Student: The target is a cupin domain-containing protein from Halobacteria: MNTDQDDTQMFDQGIIHVDSGESVTRHVHRYSGETFYGLEGEGEIVVDGEAVPCHADEHLVFIPPGVPHYPRNPDDADGTFRAMFVHSPAIINGDTYTVDEDGNLIDGEK

The starting minibinder is: MSEGELSIKLIKFSENLSEELRRRLREALEEAVRRLREEREGAGRIAAIRAMALAINQVLRGTPPKKRYIAPISFDEDTGEFDLEIREVN

Backbone model:
């Protein structure tokens, strides 16, 4: 499924952009670990309910499979939050699902 | 200095990481940066960060499930040197 990956690491990569006061949907990776590296701003990764800093050029954040998390840019932020993410191994079908604040699956309507 | 040749100057670990985990992380990080330096002239900060993230994640797969980690990190653009500390998140 991850035909874009070279044969050395089996990973995928991208960049998130989160405007002030916004969050990415809370989710869990079933199989992949995820790493964030701050690129811009003073955002956070909320990991199982605890906010962990992910500031530009200053933090790596490591999230194992099975742990709910989401990137967030606090309301008082004065700009955009950008971070590089890496999944290792690369995301495969069935890896990622959305959960609510209590950790319950949200139906797949969206 | 020769235009910021990539290297790791300092790796620190929080006290709750075992000696074995520290050794494995240090070895993986140093190997990742060494390989990048040898295989790609002019590799910059982002390529190095990606290589280190992948190396760390591979070591961390062997730890107890659901452990979470953060690494405060800094990079000196003039020397190409990284400092980082690997901590377990509470």
């Amino acid at each position: 499924m991850n035909t874009d990956q070279d044969d050395t690491q089996m990973f995928d990569q991208g960049i998130i952009h989160v405007d002030s006061g916004e969050s990415v949907t809370r989710h869990v990776h079933r199989y992949s670990g995820e790493t964030f590296y701050g690129l811009e701003g003073e955002g956070e990764i909320v990991v199982d309910g605890e906010a962990v800093p992910c500031h530009a050029d200053e933090h790596l954040v490591f999230i194992p499979p099975g742990v709910p998390h989401y990137p967030r840019n606090p309301d008082d932020a004065d700009g955009t939050f950008r971070a590089m993410f890496v999944h290792s191994p690369a995301i495969i079908n069935g890896d990622t699902y959305t959960v609510d604040e209590d950790g319950n699956l949200i139906d797949g309507e969206k | 200095m020769s235009e910021g040749e990539l290297s790791i100057k300092l790796i620190k670990f929080s006290e709750n990481l075992s000696e074995e985990l520290r050794r494995r992380l240090r070895e993986a990080l140093e190997e990742a940066v060494r390989r990048l330096r040898e295989e790609r002239e002019g590799a910059g900060r982002i390529a190095a960060i990606r290589a280190m993230a992948l190396a760390i994640n591979q070591v961390l797969r062997g730890t107890p499930p659901k452990k979470r980690y953060i690494a405060p990190i800094s990079f000196d653009e003039d020397t190409g040197e990284f400092d980082l500390e690997i901590r377990e998140v509470n």

Tutor: All structures and binding outcomes here are computed estimates, and none has been measured.

Student: Do L60F and K66N make this a weaker predicted binder?

Tutor: Yes, much weaker. Binder L60, in helix 2, rests against target F62, while loop residue K66 hydrogen-bonds to target G66's backbone and touches V67. Phenylalanine may crowd, or asparagine fall short, but the mutant cannot be placed reliably.

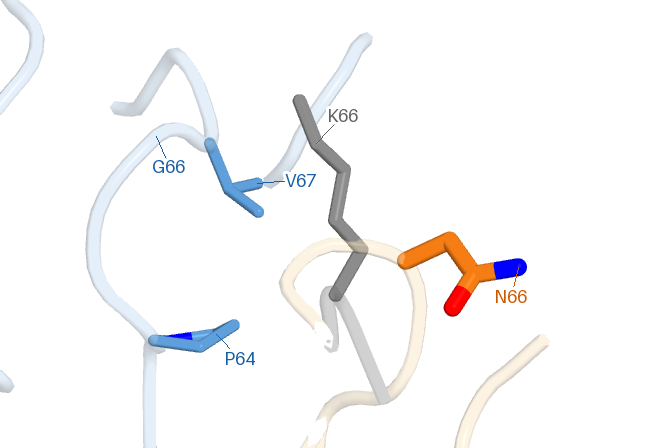
K66N overlaid on the parent pose near target P64, G66 and V67, with the old side chain gray, the new orange and target residues blue. The close-ups each come from a single predicted structure, whose polar contacts are dashed; only those that persist from model to model count as bonds in the text.

Student: With R45L and R68N, is predicted binding stronger or weaker?

Tutor: Far weaker. Binder R45, in helix 2, forms a salt bridge with target D57, which leucine cannot do. R68, in strand 2, lies against target V47 and V67. Without a dependable mutant structure, either edit could be responsible.

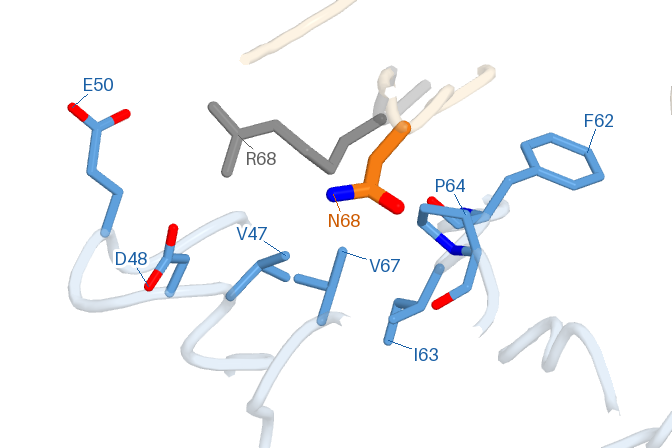
R68N overlaid on the parent pose near target V47, E50 and V67.

Student: True or false: R61A with I70L strengthens predicted binding.

Tutor: True, it improves. In helix 2, A61 gives up arginine's hydrogen bond to target S88's backbone. In strand 2, L70 keeps target V52, P53 and H59 but loses V61. Binder R50 gains packing against target Q13, though these contacts hardly explain the improvement. Both edits enter the parent sequence.

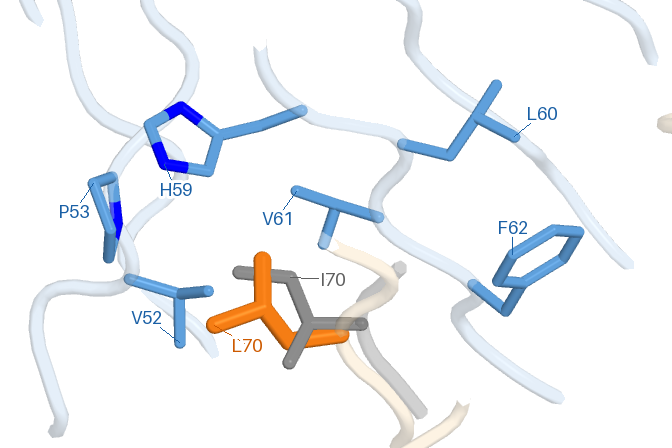
I70L beside target V52, P53, H59 and V61.

Student: Is the K67E, I73W mutant a weaker or stronger partner in the model?

Tutor: Much weaker, it appears, with no trustworthy pose. In the parent's strand 2, K67 grazes target P64, while I73 pairs backbones with target E58 and nestles against H59 and L60. Tryptophan may be too bulky, and glutamate may suit this acidic target poorly.

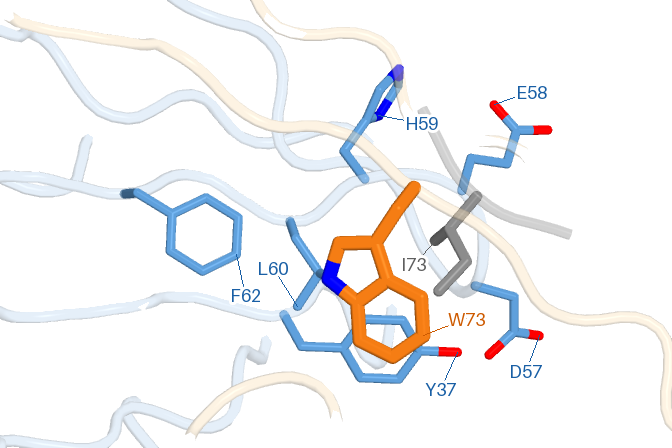
I73W overlaid on the parent pose near target E58, H59 and L60.

Student: Do I46V and P72G weaken predicted binding?

Tutor: Yes, greatly, and the placement becomes uncertain. Binder I46, in helix 2, contacts target Y37, and P72 brushes target E58 and H59. Valine has less reach, and glycine could loosen strand 2.

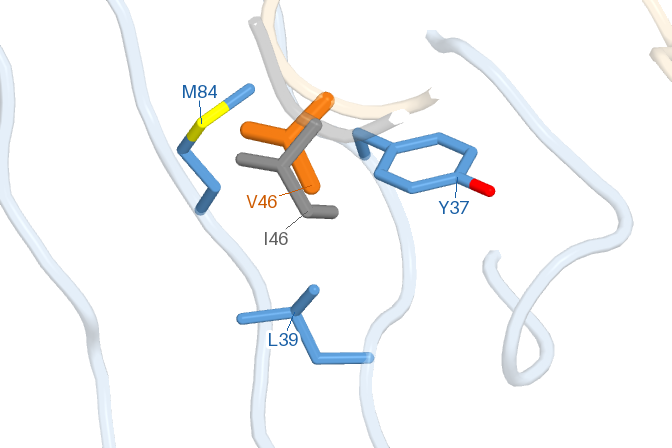
I46V beside target Y37, L39 and M84.

Student: Pick the word for predicted binding with I73V and V89E: stronger or weaker?

Tutor: Weaker, by far, with no reliable pose. Valine trims the side chain facing target E58, H59 and L60. Binder V89, in strand 3, touches target V52, a nonpolar neighbor that probably disfavors glutamate.

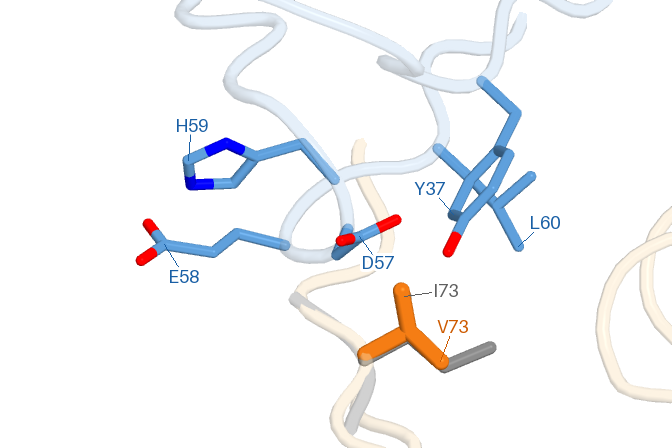
I73V beside target E58, H59 and L60.

Student: True or false: L54I with I73A improves predicted binding.

Tutor: False; it gets much weaker. In helix 2, I54 retains leucine's contacts with target F11 and V86. A73 keeps the backbone bond to target E58 but loses its packing, suggesting that backbone pairing alone is insufficient. Binder I46 also loses target Y37, and R68 loses target V67.

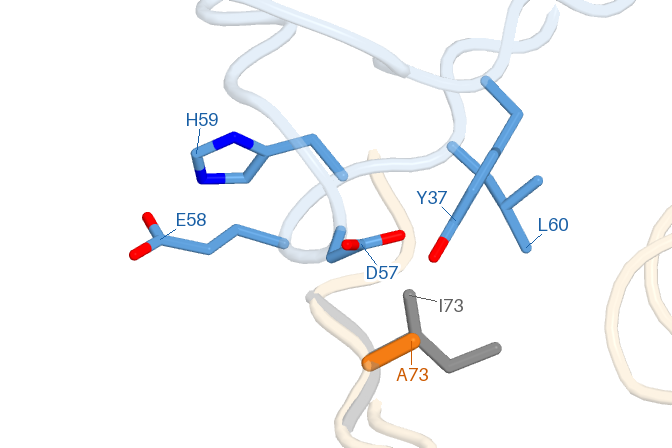
I73A beside target E58, H59 and L60.

Student: Do L54Q and A71N give a weaker or stronger predicted partner?

Tutor: A far weaker one, whose position is unresolved. Binder L54 meets target F11 and V86, while A71, in strand 2, pairs backbones with target L60 and touches its side chain. Both edits put polar amides beside hydrophobic groups, a plausible cost.

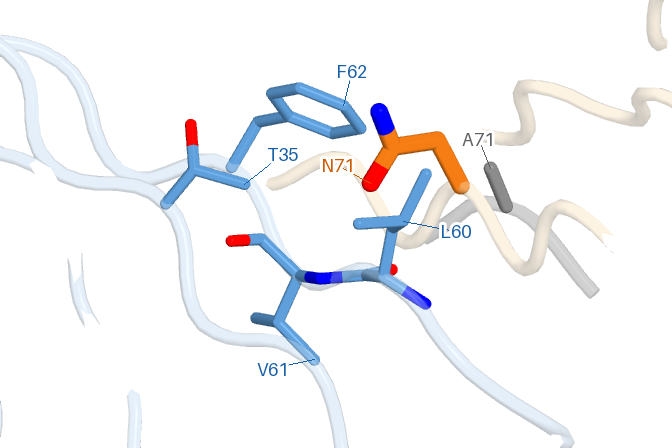
A71N overlaid on the parent pose near target T35, L60 and F62.

Student: Are I49L, A53G and I56V expected to weaken binding?

Tutor: Yes, sharply, leaving no credible pose. Along helix 2, I49 contacts target Y37 and M84, A53 meets target T35, and I56 meets target F62. The edits reshape or shrink this face, and glycine may destabilize the helix.

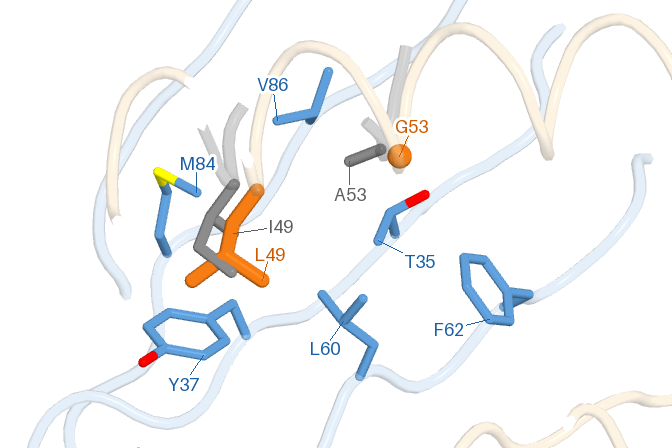
I49L and A53G beside target T35, Y37 and M84.

Student: Stronger or weaker in the predictions: A53E with I56L?

Tutor: Much weaker, and the docking is uncertain. Glutamate brings bulk and charge where alanine sits against target T35, while leucine changes the branching beside target F62. A close fit may matter at either spot.

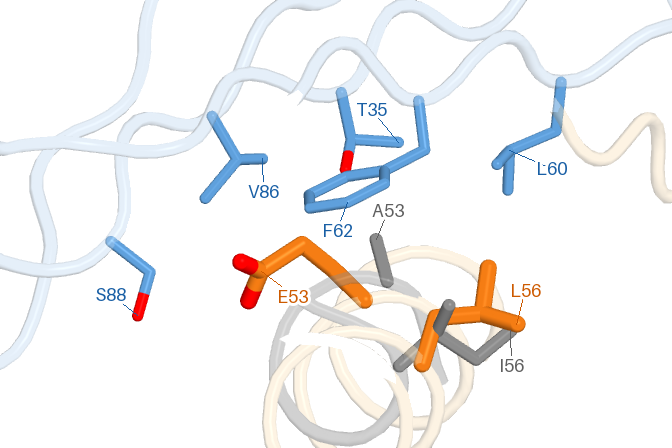
A53E and I56L beside target T35 and F62.

Student: True or false: R45M and R50S strengthen modelled binding.

Tutor: False; it falls steeply. M45 loses the salt bridge to target D57 and only skims target Y37. S50, also in helix 2, still hydrogen-bonds to target Q13 but no longer presses against it or F11. Binder A53 gains target V86, apparently too little compensation.

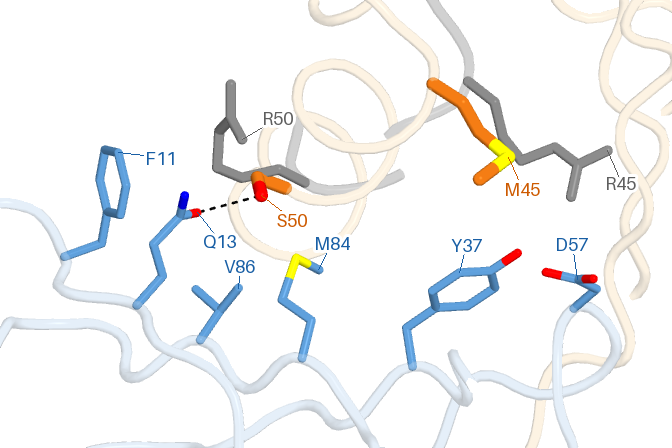
R50S and R45M beside target F11, Q13, Y37 and D57.

Student: Is the L54F, L60E mutant a weaker or stronger predicted partner?

Tutor: Far weaker, with no convincing pose. Phenylalanine may overfill the space by target F11 and V86, and glutamate replaces a hydrophobic neighbor of target F62 with a charge.

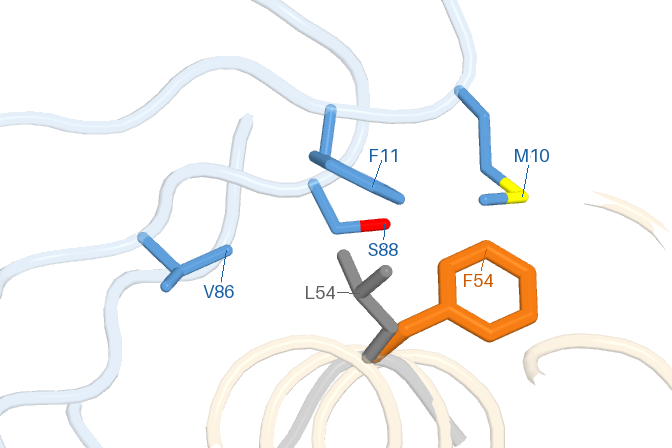
L54F beside target F11 and V86.

Student: Do I46M, Y69V and V89L weaken predicted binding?

Tutor: No, it becomes much stronger. The longer, flexible M46 keeps target Y37 and reaches L39. V69, in strand 2, loses tyrosine's packing against target F62 but preserves their backbone pairing, and L89 still meets target V52.

Elsewhere, binder N57 gains a hydrogen bond to target G33's backbone and R45 settles against target D57, while R50's packing with target Q13 and A71's with target L60 disappear. Wider hydrophobic coverage may help, but no edit is isolated. All three join the parent sequence.

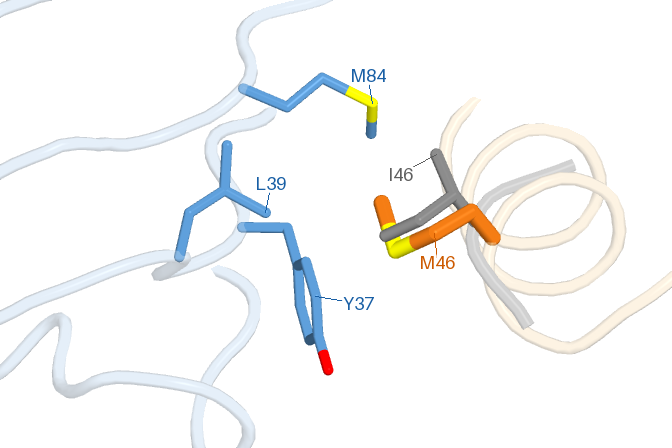
I46M beside target Y37, L39 and M84.

Student: Which word fits predicted binding with L36E and R68A, stronger or weaker?

Tutor: Stronger. Position 36, in helix 1, has no consistent target contact either way. A68 still touches target V47, but gives up arginine's hydrogen bond there, its salt bridge to target E50 and its contacts with target P64 and V67.

Binder A53 and N57 gain hydrogen bonds to target T35 and V86, respectively, and binder P64 replaces K66 against target P64. Perhaps the smaller side chain lets the binder settle differently. The parent sequence takes both edits.

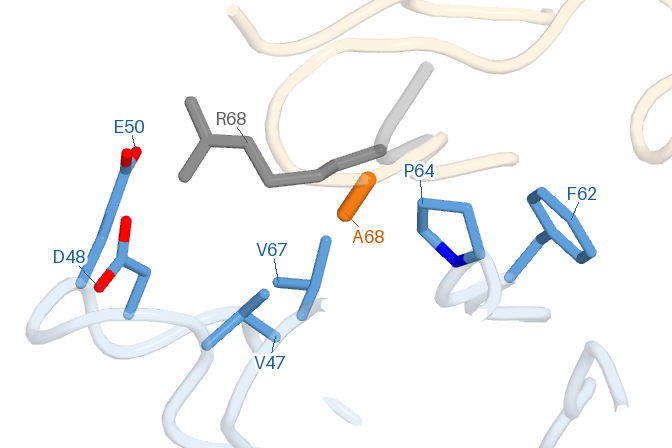
R68A beside target V47, E50, P64 and V67.

Student: True or false: I49M, R50H and P65R strengthen predicted binding.

Tutor: False; it gets weaker. M49 adds target L60 to Y37, H50 adds a hydrogen bond with target Q13 while keeping M84, and N57 bonds to target T35. But in the loop, R65 loses proline's contacts with target F62 and P64. Binder P64 also leaves target P64, and K67 loses target D48 and its salt bridge to E50. These losses may outweigh the gains.

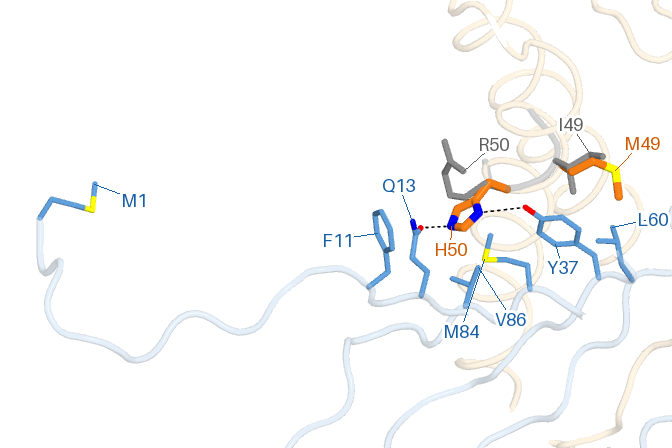
R50H and I49M beside target Q13, Y37, L60 and M84.

Student: Do K66R and V69G make a weaker or stronger modelled partner?

Tutor: A much weaker one. R66, like lysine, only grazes the target. G69 keeps the backbone bond to target F62, but glycine's flexibility may unsettle the strand and adjoining loop. Binder P64 loses target P64, P65 loses target F62, and A53 loses its hydrogen bond to target T35.

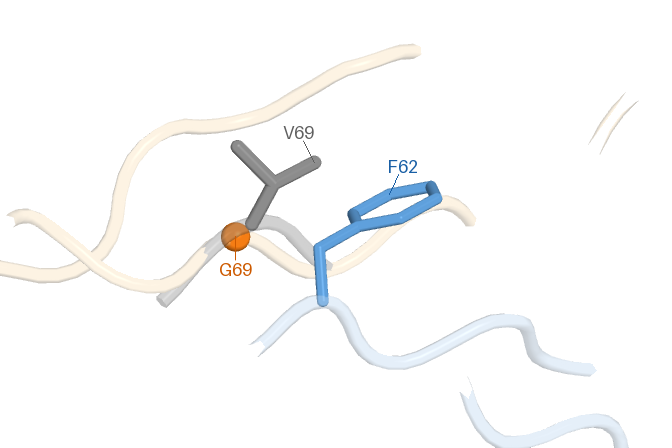
V69G beside target F62.

Student: Are A51V and A71L predicted to weaken binding?

Tutor: Yes, greatly. Position 51, in helix 2, stays clear of the target. L71 keeps its backbone pairing with target L60 and adds side-chain contact there. Binder A53 gains target V86, while binder P64 loses target P64. The contacts do not explain so large a drop, though added bulk might strain the fit.

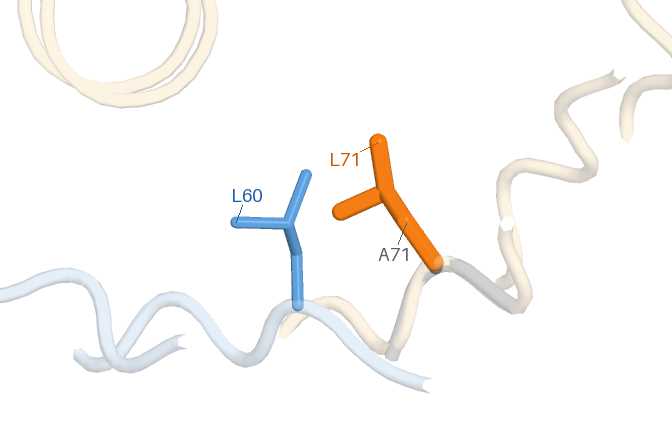
A71L beside target L60.

Student: Which design comes out best overall?

Tutor: The one carrying L36E, I46M, R61A, R68A, Y69V, I70L and V89L. Its modelled interface is confident, and its predicted binding is far stronger than the starting design's.

Its sequence is: MSEGELSIKLIKFSENLSEELRRRLREALEEAVRREREEREGAGRMAAIRAMALAINQVLAGTPPKKAVLAPISFDEDTGEFDLEIRELN

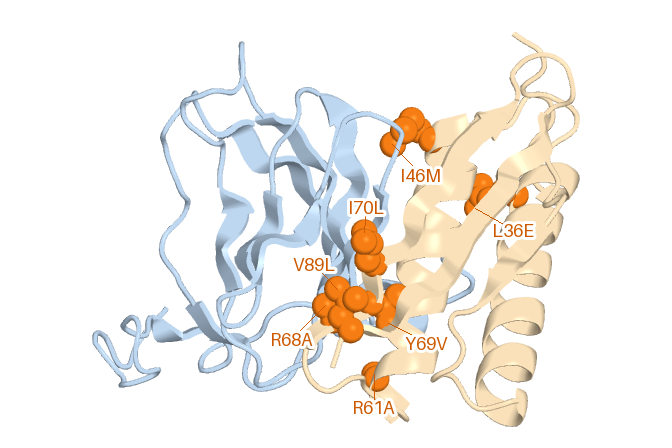
The final complex, with the target pale blue, the binder pale orange and side chains that differ from the start as orange spheres.

Student: What does this target want from a binder?

Tutor: The predictions favor a strand paired with target F62, L60 and E58 through binder V69, A71 and I73, keeping alanine at 71 and isoleucine at 73. Leucines at 70 and 89 cover target V52. Alongside, they favor a hydrophobic helix face: M46 and I49 on target Y37, small A53 on T35, L54 on F11 and V86, and I56 and L60 on F62.

Binder R45 and K67 supply salt bridges to target D57 and E50, N57 supplies hydrogen bonds, and the prolines at 64 and 65 meet target P64.

Because edits come in groups, individual preferences remain inferences. Still, the predictions argue against glycine in the contacting helix or strand, polar or charged groups on hydrophobic patches, and extra bulk at 53, 54, 71 or 73.